# Reading a nanobody interface on a bacterial SH3 protein

The starting design is a 121-residue nanobody modelled against a bacterial variant SH3 domain protein.

Target sequence: MKTWKAITSHTTAYKNPIQLSKGEIVKLGNLAPEENWKDWIWAENDNQLGGWVPVQIIENLEDGKQALILENYSAKELDITKDELVIKIKSLNGWSWVRKISNNDEGWLPDEVLEIDINI

Starting nanobody: QVQLVETGGGLVQPGGSLRLSCTASGFTEGYYWSNWVRQAPGKGLEWLSSISDITGSTLYADSVKGRFTISRDNAKNTLYLQMNSLQPDDTAVYFCAKAVFSLAGGQEWYWGQGTQVTVSS

A model of the two together, with the target as the first chain:
């Protein structure tokens, strides 16, 4: 079991993350323009809520404007303070979905804010 | 209220050097990259360099590699651009900018007022 530690605090400014279910059809927007966030694409659900989605979890439909969601996904980011411990559950495109050891809260963090904690 | 204030611009002869500074205040915690961007007379914005506010990792545009160095002093909340071997085509207004990125939202860019650098032949 690998444990990771936050090397700085992270707080999201956005509080309404998109939630998507496997099998859902979404409307696509543009790929993220910055090289650091390549392989993230804008998607909107049926409620016109949008968020960035990893290209690995979508399958483009033939019209080039919609995609099939291949696995459940949330764009939720985790609020965390320096030195808190987490477990990485999955990693995509420079971000990791993690779980806090202290309270089991889950969400995305940029990989840059985490370092492996070999003292556990 | 976020604020970015650039200083250190001025008139310099070709081949000379300048160091730009940018002091940041009022920013909340977040995943930021700090940037230098310039605008030459009659031209669009040109990105020059970025530094991660977390790890200090740097990126440079090819046009300035080897001549410009981005750095930061976390204790002073200050970003620097050391510019060497300046040439007349480096004449521009130089902007400091911070960008925050979020999966649930768009990308937010915060800009300073800019500082003029003039390289006279």
């Amino acid at each position: 079991m690998k444990t990771w530690k936050a090397i700085t605090s992270h707080t999201t400014a956005y509080k309404n993350p998109i939630q998507l279910s496997k099998g859902e059809i979404v409307k696509l927007g543009n790929l993220a323009p910055e090289e650091n966030w390549k392989d993230w694409i804008w998607a909107e659900n049926d409620n016109q809520l949008g968020g960035w989605v990893p290209v690995q979890i979508i399958e483009n439909l033939e019209d080039g404007k919609q995609a099939l969601i291949l696995e459940n996904y949330s764009a939720k980011e985790l609020d965390i303070t320096k030195d808190e411990l987490v477990i990485k559950i999955k990693s995509l495109n420079g971000w990791s979905w993690v779980r806090k050891i202290s309270n089991n809260d889950e969400g995305w963090l940029p990989d840059e804010v985490l370092e492996i904690d070999i003292n556990i | 209220q976020v604020q970015l204030v650039e200083t250190g611009g001025g008139l310099v002869q070709p081949g000379g050097s300048l160091r730009l500074s940018c002091t940041a205040s009022g920013f909340t915690e977040g995943y930021y990259w700090s940037n230098w961007v310039r605008q030459a007379p009659g031209k669009g914005l040109e990105w020059l360099s970025s530094i991660s506010d977390i790890t200090g990792s740097t990126l440079y545009a090819d046009s300035v590699k080897g001549r410009f160095t981005i750095s930061r002093d976390n204790a002073k909340n200050t970003l620097y651009l050391q510019m060497n071997s300046l040439q007349p085509d480096d004449t521009a207004v130089y902007f400091c900018a911070k960008a925050v990125f979020s999966l649930a939202g768009g990308q937010e860019w915060y800009w300073g007022q800019g500082t003029q650098v003039t390289v006279s032949s």

All structures and effects here are computed rather than measured, so real binding may differ. Residues are numbered sequentially along each chain, without an antibody scheme.

The nanobody's CDR3 loop lies across an aromatic surface that includes target Tyr14, Trp37, Trp40, Trp52, Trp95 and Trp108, while CDR1 and CDR2 gather around target Glu112. Each variant makes one mutation in the template, meaning the best nanobody so far, and is compared with it.

## The tryptophan pocket and the Glu112 patch

Leu103Lys replaces a CDR3 leucine that nestles against target Trp40, Glu77, Trp95 and Trp108, with backbone hydrogen bonds to Trp52 and Glu77. Swap in lysine and the nanobody ends up a far weaker binder in the prediction. No reliable pose emerges, but burying a charge in this largely nonpolar pocket is probably costly.

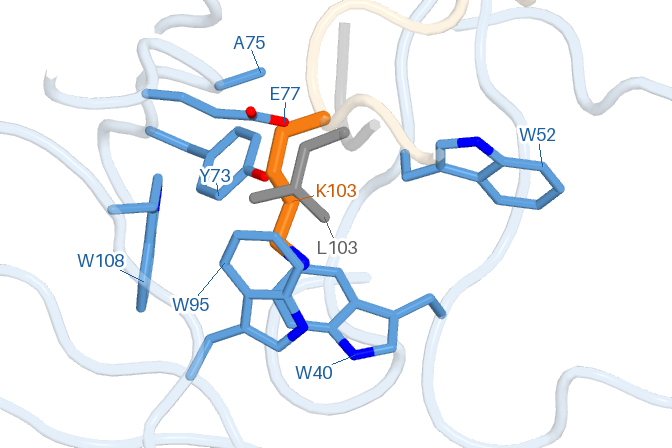
Leu103Lys, with the old side chain in gray, the new one in orange, and target residues including Trp40, Trp95 and Trp108 in blue. Throughout, dashed lines are the polar contacts of just the one model drawn; some don't hold up in repeat predictions, and the text doesn't count them.

Trp33Ile shrinks a CDR1 residue that rests against target Glu112. Swapped into the template, it impairs predicted binding. The variant's placement is uncertain, so we can only suppose that isoleucine fails to replace the broad face of the ring.

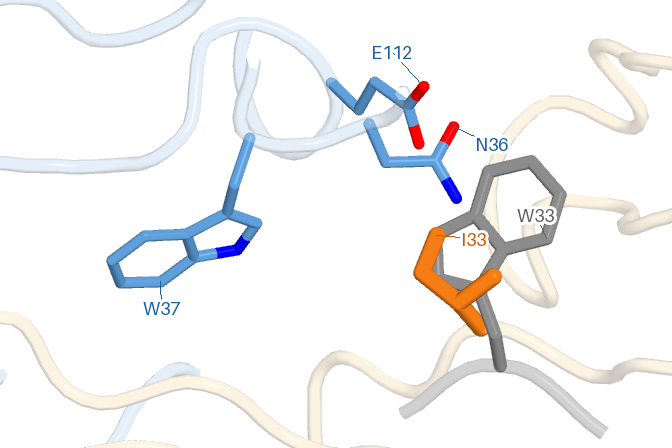
Trp33Ile beside target Asn36, Trp37 and Glu112.

Leu103Asp puts a short, acidic side chain where leucine meets the target's tryptophans. With this mutation, binding drops, according to the model. The new contacts cannot be trusted, though aspartate would offer little nonpolar surface and might repel target Glu77.

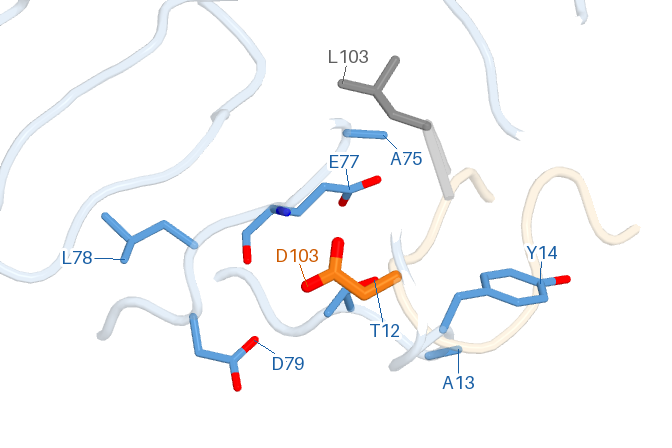
Leu103Asp laid onto the template's pose, near target Thr12, Tyr14, Glu77 and Asp79.

Thr55Ser removes a methyl group from a CDR2 residue that touches and hydrogen-bonds to target Glu112. It is worth a look because it improves predicted binding. Serine keeps both interactions, so the contacts do not explain the gain; perhaps its hydroxyl settles more easily beside the carboxylate. This variant becomes the template.

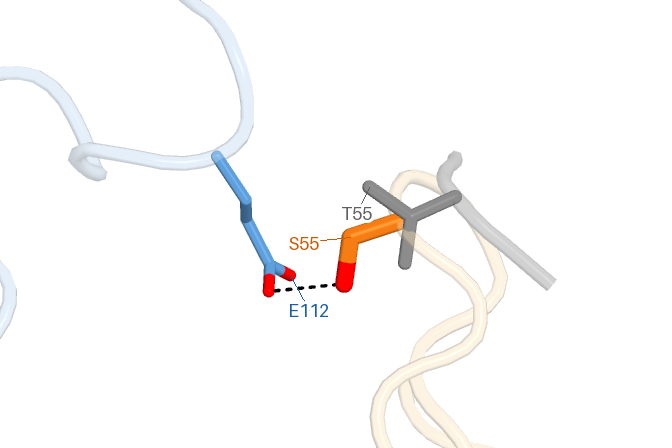
Thr55Ser next to target Glu112.

## The CDR3 turn

Ala104Pro alters a small CDR3 residue that leans on target Pro17. If the nanobody takes on this proline, its engagement with the target will likely be severely impaired. The model finds no convincing arrangement. Proline restricts the backbone and removes an amide hydrogen, which may distort the loop right beside binder Leu103.

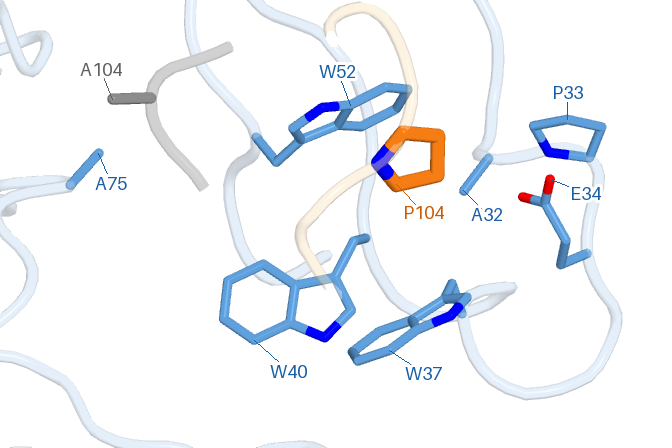
Ala104Pro laid onto the template's pose, with target Glu34, Trp37, Trp40 and Trp52.

Leu103Tyr offers an aromatic ring to target Trp40, Trp95 and Trp108, which surround the leucine. Swap it in and the nanobody is expected to bind far more weakly. Its position on the target is unresolved, but the long, rigid side chain plausibly fits the pocket poorly.

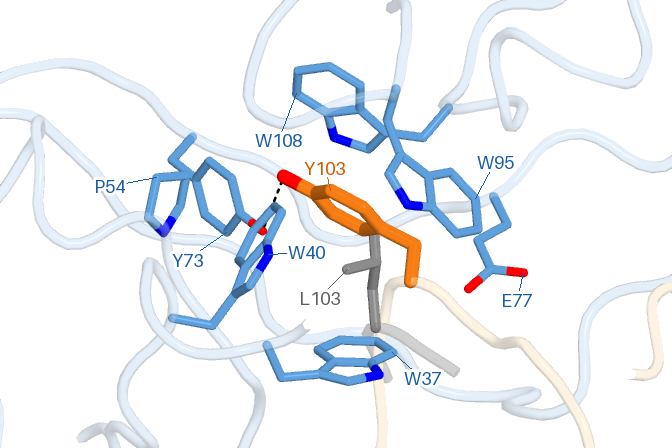
Leu103Tyr among target Trp37, Trp40, Tyr73, Trp95 and Trp108.

Gly106Pro stiffens a CDR3 position that has no lasting contact with the target. Placed in the template, it boosts modelled binding. Proline lies against target Tyr14 and hydrogen-bonds to it through the backbone, although binder Leu103 loses its packing against target Glu77. The added contact and a less floppy loop probably both help, and Pro106 is carried forward with Ser55.

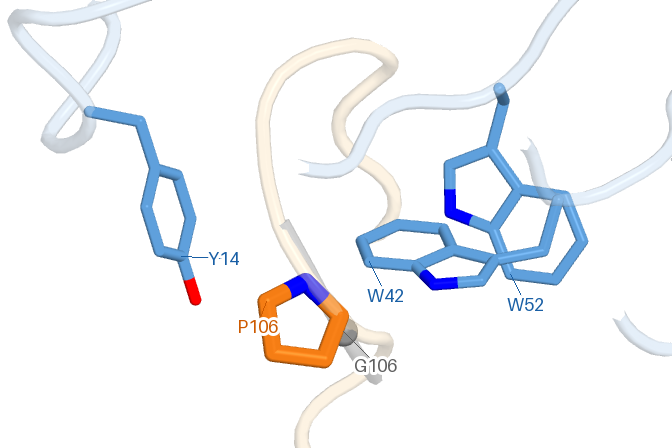
Gly106Pro with target Tyr14, Trp42 and Trp52.

## The CDR2 rim

Ser57Leu enlarges a CDR2 residue that only grazes target Glu112. With leucine there, binding holds steady, according to the model. The new side chain finds no consistent partner. Contacts appear elsewhere, including a hydrogen bond from binder Ser102 to target Thr12, but bring no clear advantage, and the template keeps Ser57.

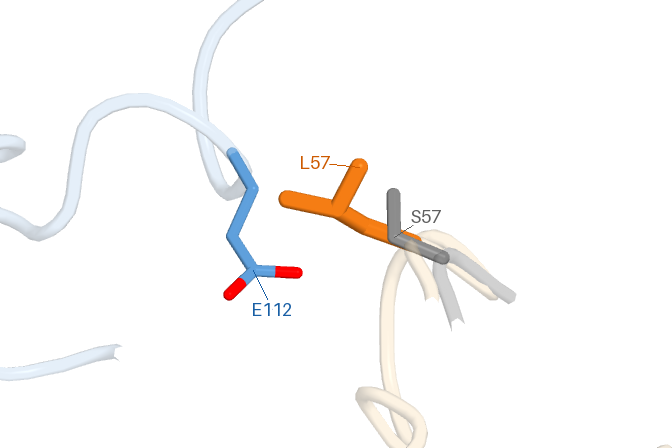
Ser57Leu near target Glu112.

Leu59Thr puts a smaller, polar residue where leucine brushes target Glu35. The mutation is instructive because it hardly moves predicted binding. Threonine makes no persistent contact, suggesting that this edge of CDR2 contributes little. Leu59 stays.

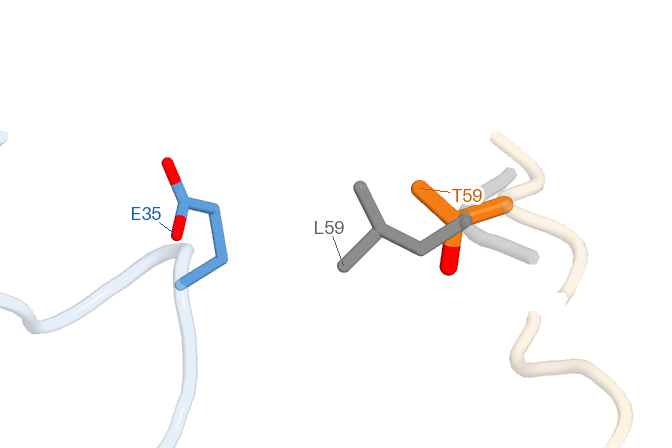
Leu59Thr near target Glu35.

## CDR3 across the aromatic surface

Ser102Arg replaces a serine that touches target Tyr14 and hydrogen-bonds to target Glu77. If the nanobody takes on arginine, its engagement will likely be preserved. Arginine still touches Tyr14 but gives up the bond to Glu77, despite their opposite charges. Gains and losses elsewhere may cancel out, and the mutation is not kept.

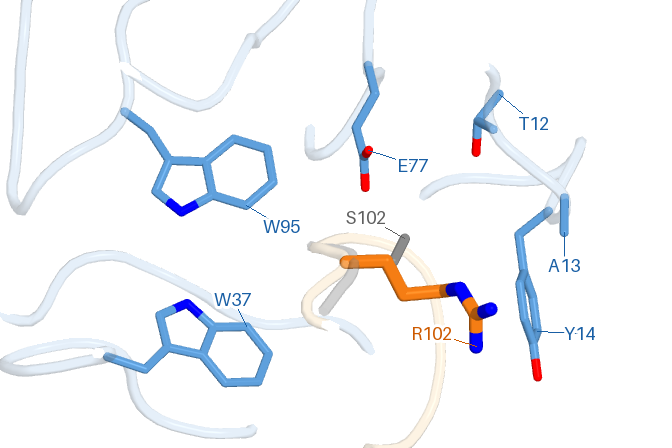
Ser102Arg with target Thr12, Tyr14 and Glu77.

Leu103Arg changes the pocket leucine, which in this template contacts target Trp37, Trp40, Trp95 and Trp108. Swap in arginine and the nanobody ends up a weaker predicted binder. It keeps the backbone hydrogen bonds and packs against target Trp52 in place of Trp37, while binder Glu108 loses its bond to target Tyr14. Arginine can lie against aromatic rings, but that probably does not repay the cost of shielding its charge from water.

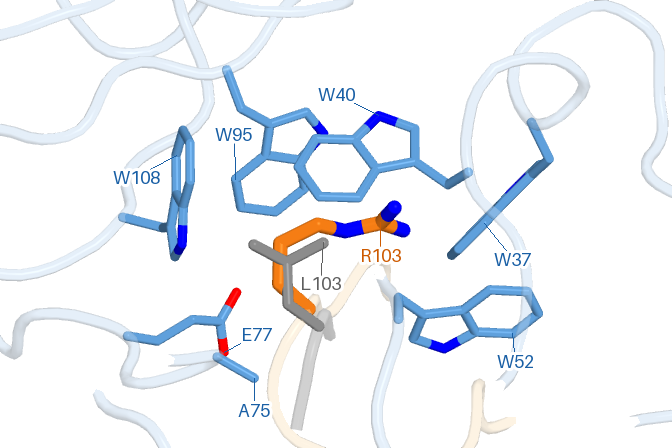
Leu103Arg among target Trp40, Trp52, Glu77, Trp95 and Trp108.

Phe101Val removes a ring that spans target Glu34, Asn36 and Trp37. Swapped into the template, it leaves computed binding about the same. Valine reaches only Trp37, and binder Gln107 loses its bond to target Glu34. A nonpolar contact with Trp37 may be enough here, but the template retains Phe101.

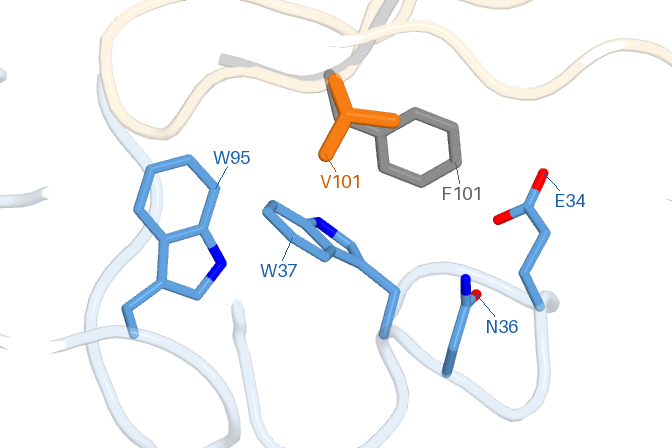
Phe101Val beside target Glu34, Asn36, Trp37 and Trp95.

Gln107Trp exchanges a glutamine, hydrogen-bonded to target Glu34, for a large aromatic residue. When it is tried, modelled binding stays level. Tryptophan spreads over target Ala32, Pro33, Trp37 and Trp52, but the hydrogen bond disappears, as does binder Trp33's contact with target Asn36. The trade appears even, and the template is unchanged.

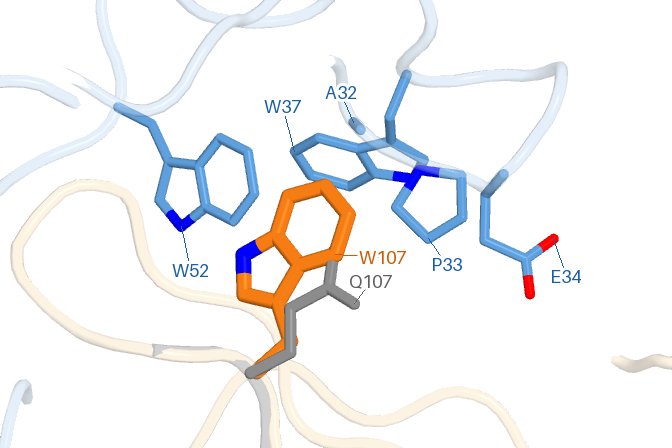
Gln107Trp with target Ala32, Pro33, Glu34, Trp37 and Trp52.

Trp109Tyr changes the CDR3 ring that rests on target Glu34. It merits a look because it doesn't shift predicted binding appreciably. Tyrosine replaces that packing with a hydrogen bond to the same glutamate, apparently of similar value. Trp109 remains.

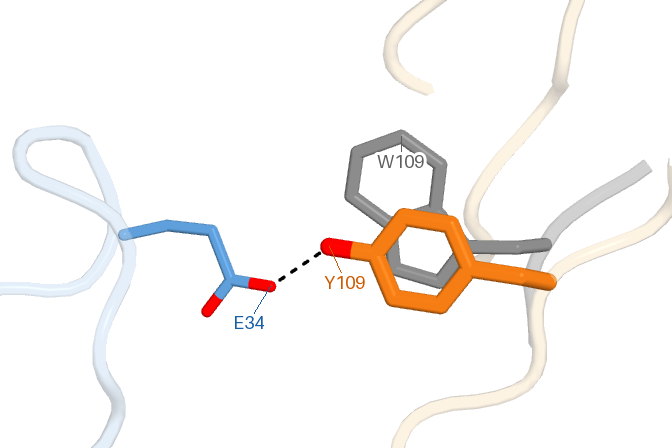
Trp109Tyr next to target Glu34.

Gln107Ile replaces the glutamine bonded to target Glu34 with a compact, branched hydrocarbon. If the nanobody takes on isoleucine, its engagement is expected to be enhanced. Ile107 fits against target Glu34, Trp37 and Trp52, and binder Trp33 and Ala99 also come to touch Trp37. Among other shifts, binder Glu29 gains a bond to target Ser9, while binder Ser102 loses its bond to target Glu77. Since tryptophan reaches the same rings without benefit, shape probably matters alongside hydrophobicity. Ile107 joins the template.

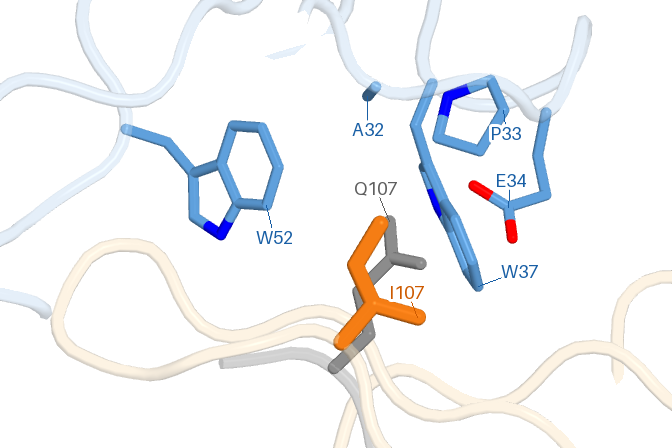
Gln107Ile with target Glu34, Trp37 and Trp52.

## The CDR1 aromatics

Trp33Tyr puts a smaller, more polar ring at a position now resting on target Asn36 and Trp37. Swap it in and the nanobody is predicted to bind more weakly. Tyrosine keeps both partners, so its own contacts do not explain the drop, though binder Ser102 and Ile107 lose contacts with target Thr12 and Glu34, respectively. Together with Trp33Ile, this suggests that the full indole surface matters.

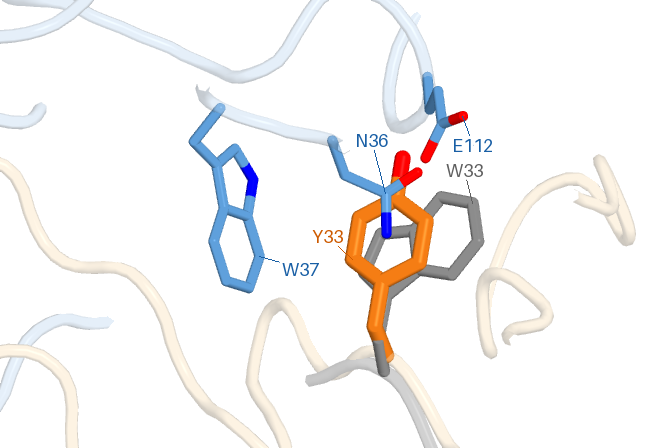
Trp33Tyr beside target Asn36, Trp37 and Glu112.

Tyr31Asn shortens a residue that contacts target Trp37, Trp95 and Pro110 and both touches and hydrogen-bonds to Glu112. Introduced into the template, it impairs computed binding. Asparagine keeps only Pro110 and adds a hydrogen bond to target His10, while binder Ser55 loses its bond to Glu112. The tyrosine probably serves as a bridge between the target's aromatic surface and its acidic patch, a distance asparagine cannot span.

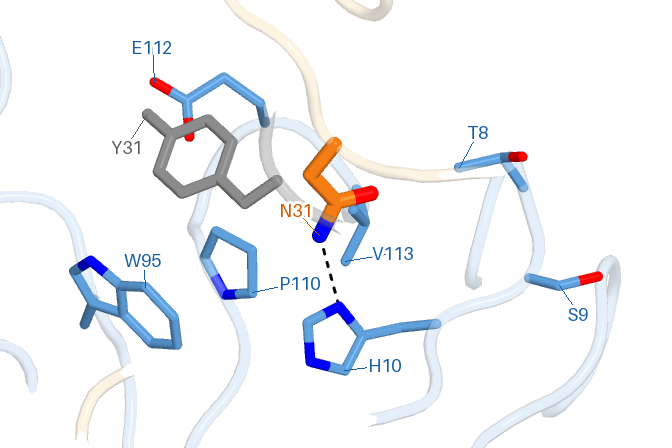
Tyr31Asn with target His10, Trp95, Pro110 and Glu112.

## The whole interface

The best design carries Thr55Ser, Gly106Pro and Gln107Ile, and its predicted binding is far better than that of the start, with a confidently modelled interface.

Final nanobody: QVQLVETGGGLVQPGGSLRLSCTASGFTEGYYWSNWVRQAPGKGLEWLSSISDISGSTLYADSVKGRFTISRDNAKNTLYLQMNSLQPDDTAVYFCAKAVFSLAGPIEWYWGQGTQVTVSS

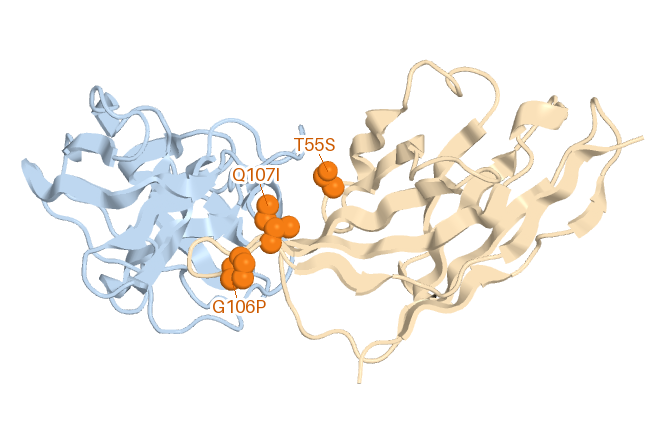
The final complex, with the target in pale blue, the nanobody in pale orange, and side chains that differ from the start as orange spheres.

Against this target, the predictions favor a CDR3 that fits nonpolar side chains closely to the tryptophan surface. Binder Leu103 is central, filling the pocket of target Trp40, Trp95 and Trp108 while its backbone bonds to Trp52 and Glu77. Nearby, they favor proline at binder position 106 against target Tyr14, and isoleucine at 107 against target Trp37 and Trp52. In the other loops, they favor the large rings of Tyr31 and Trp33, plus a small hydroxyl side chain at 55 that joins binder Ser52 in bonding to target Glu112.

Binder positions 57, 59, 101, 102 and 109 each tolerate the one replacement tried, without a predicted gain. The changes to avoid, on these predictions, are a charge or a bulky ring at 103, proline at 104, and smaller side chains at 31 or 33.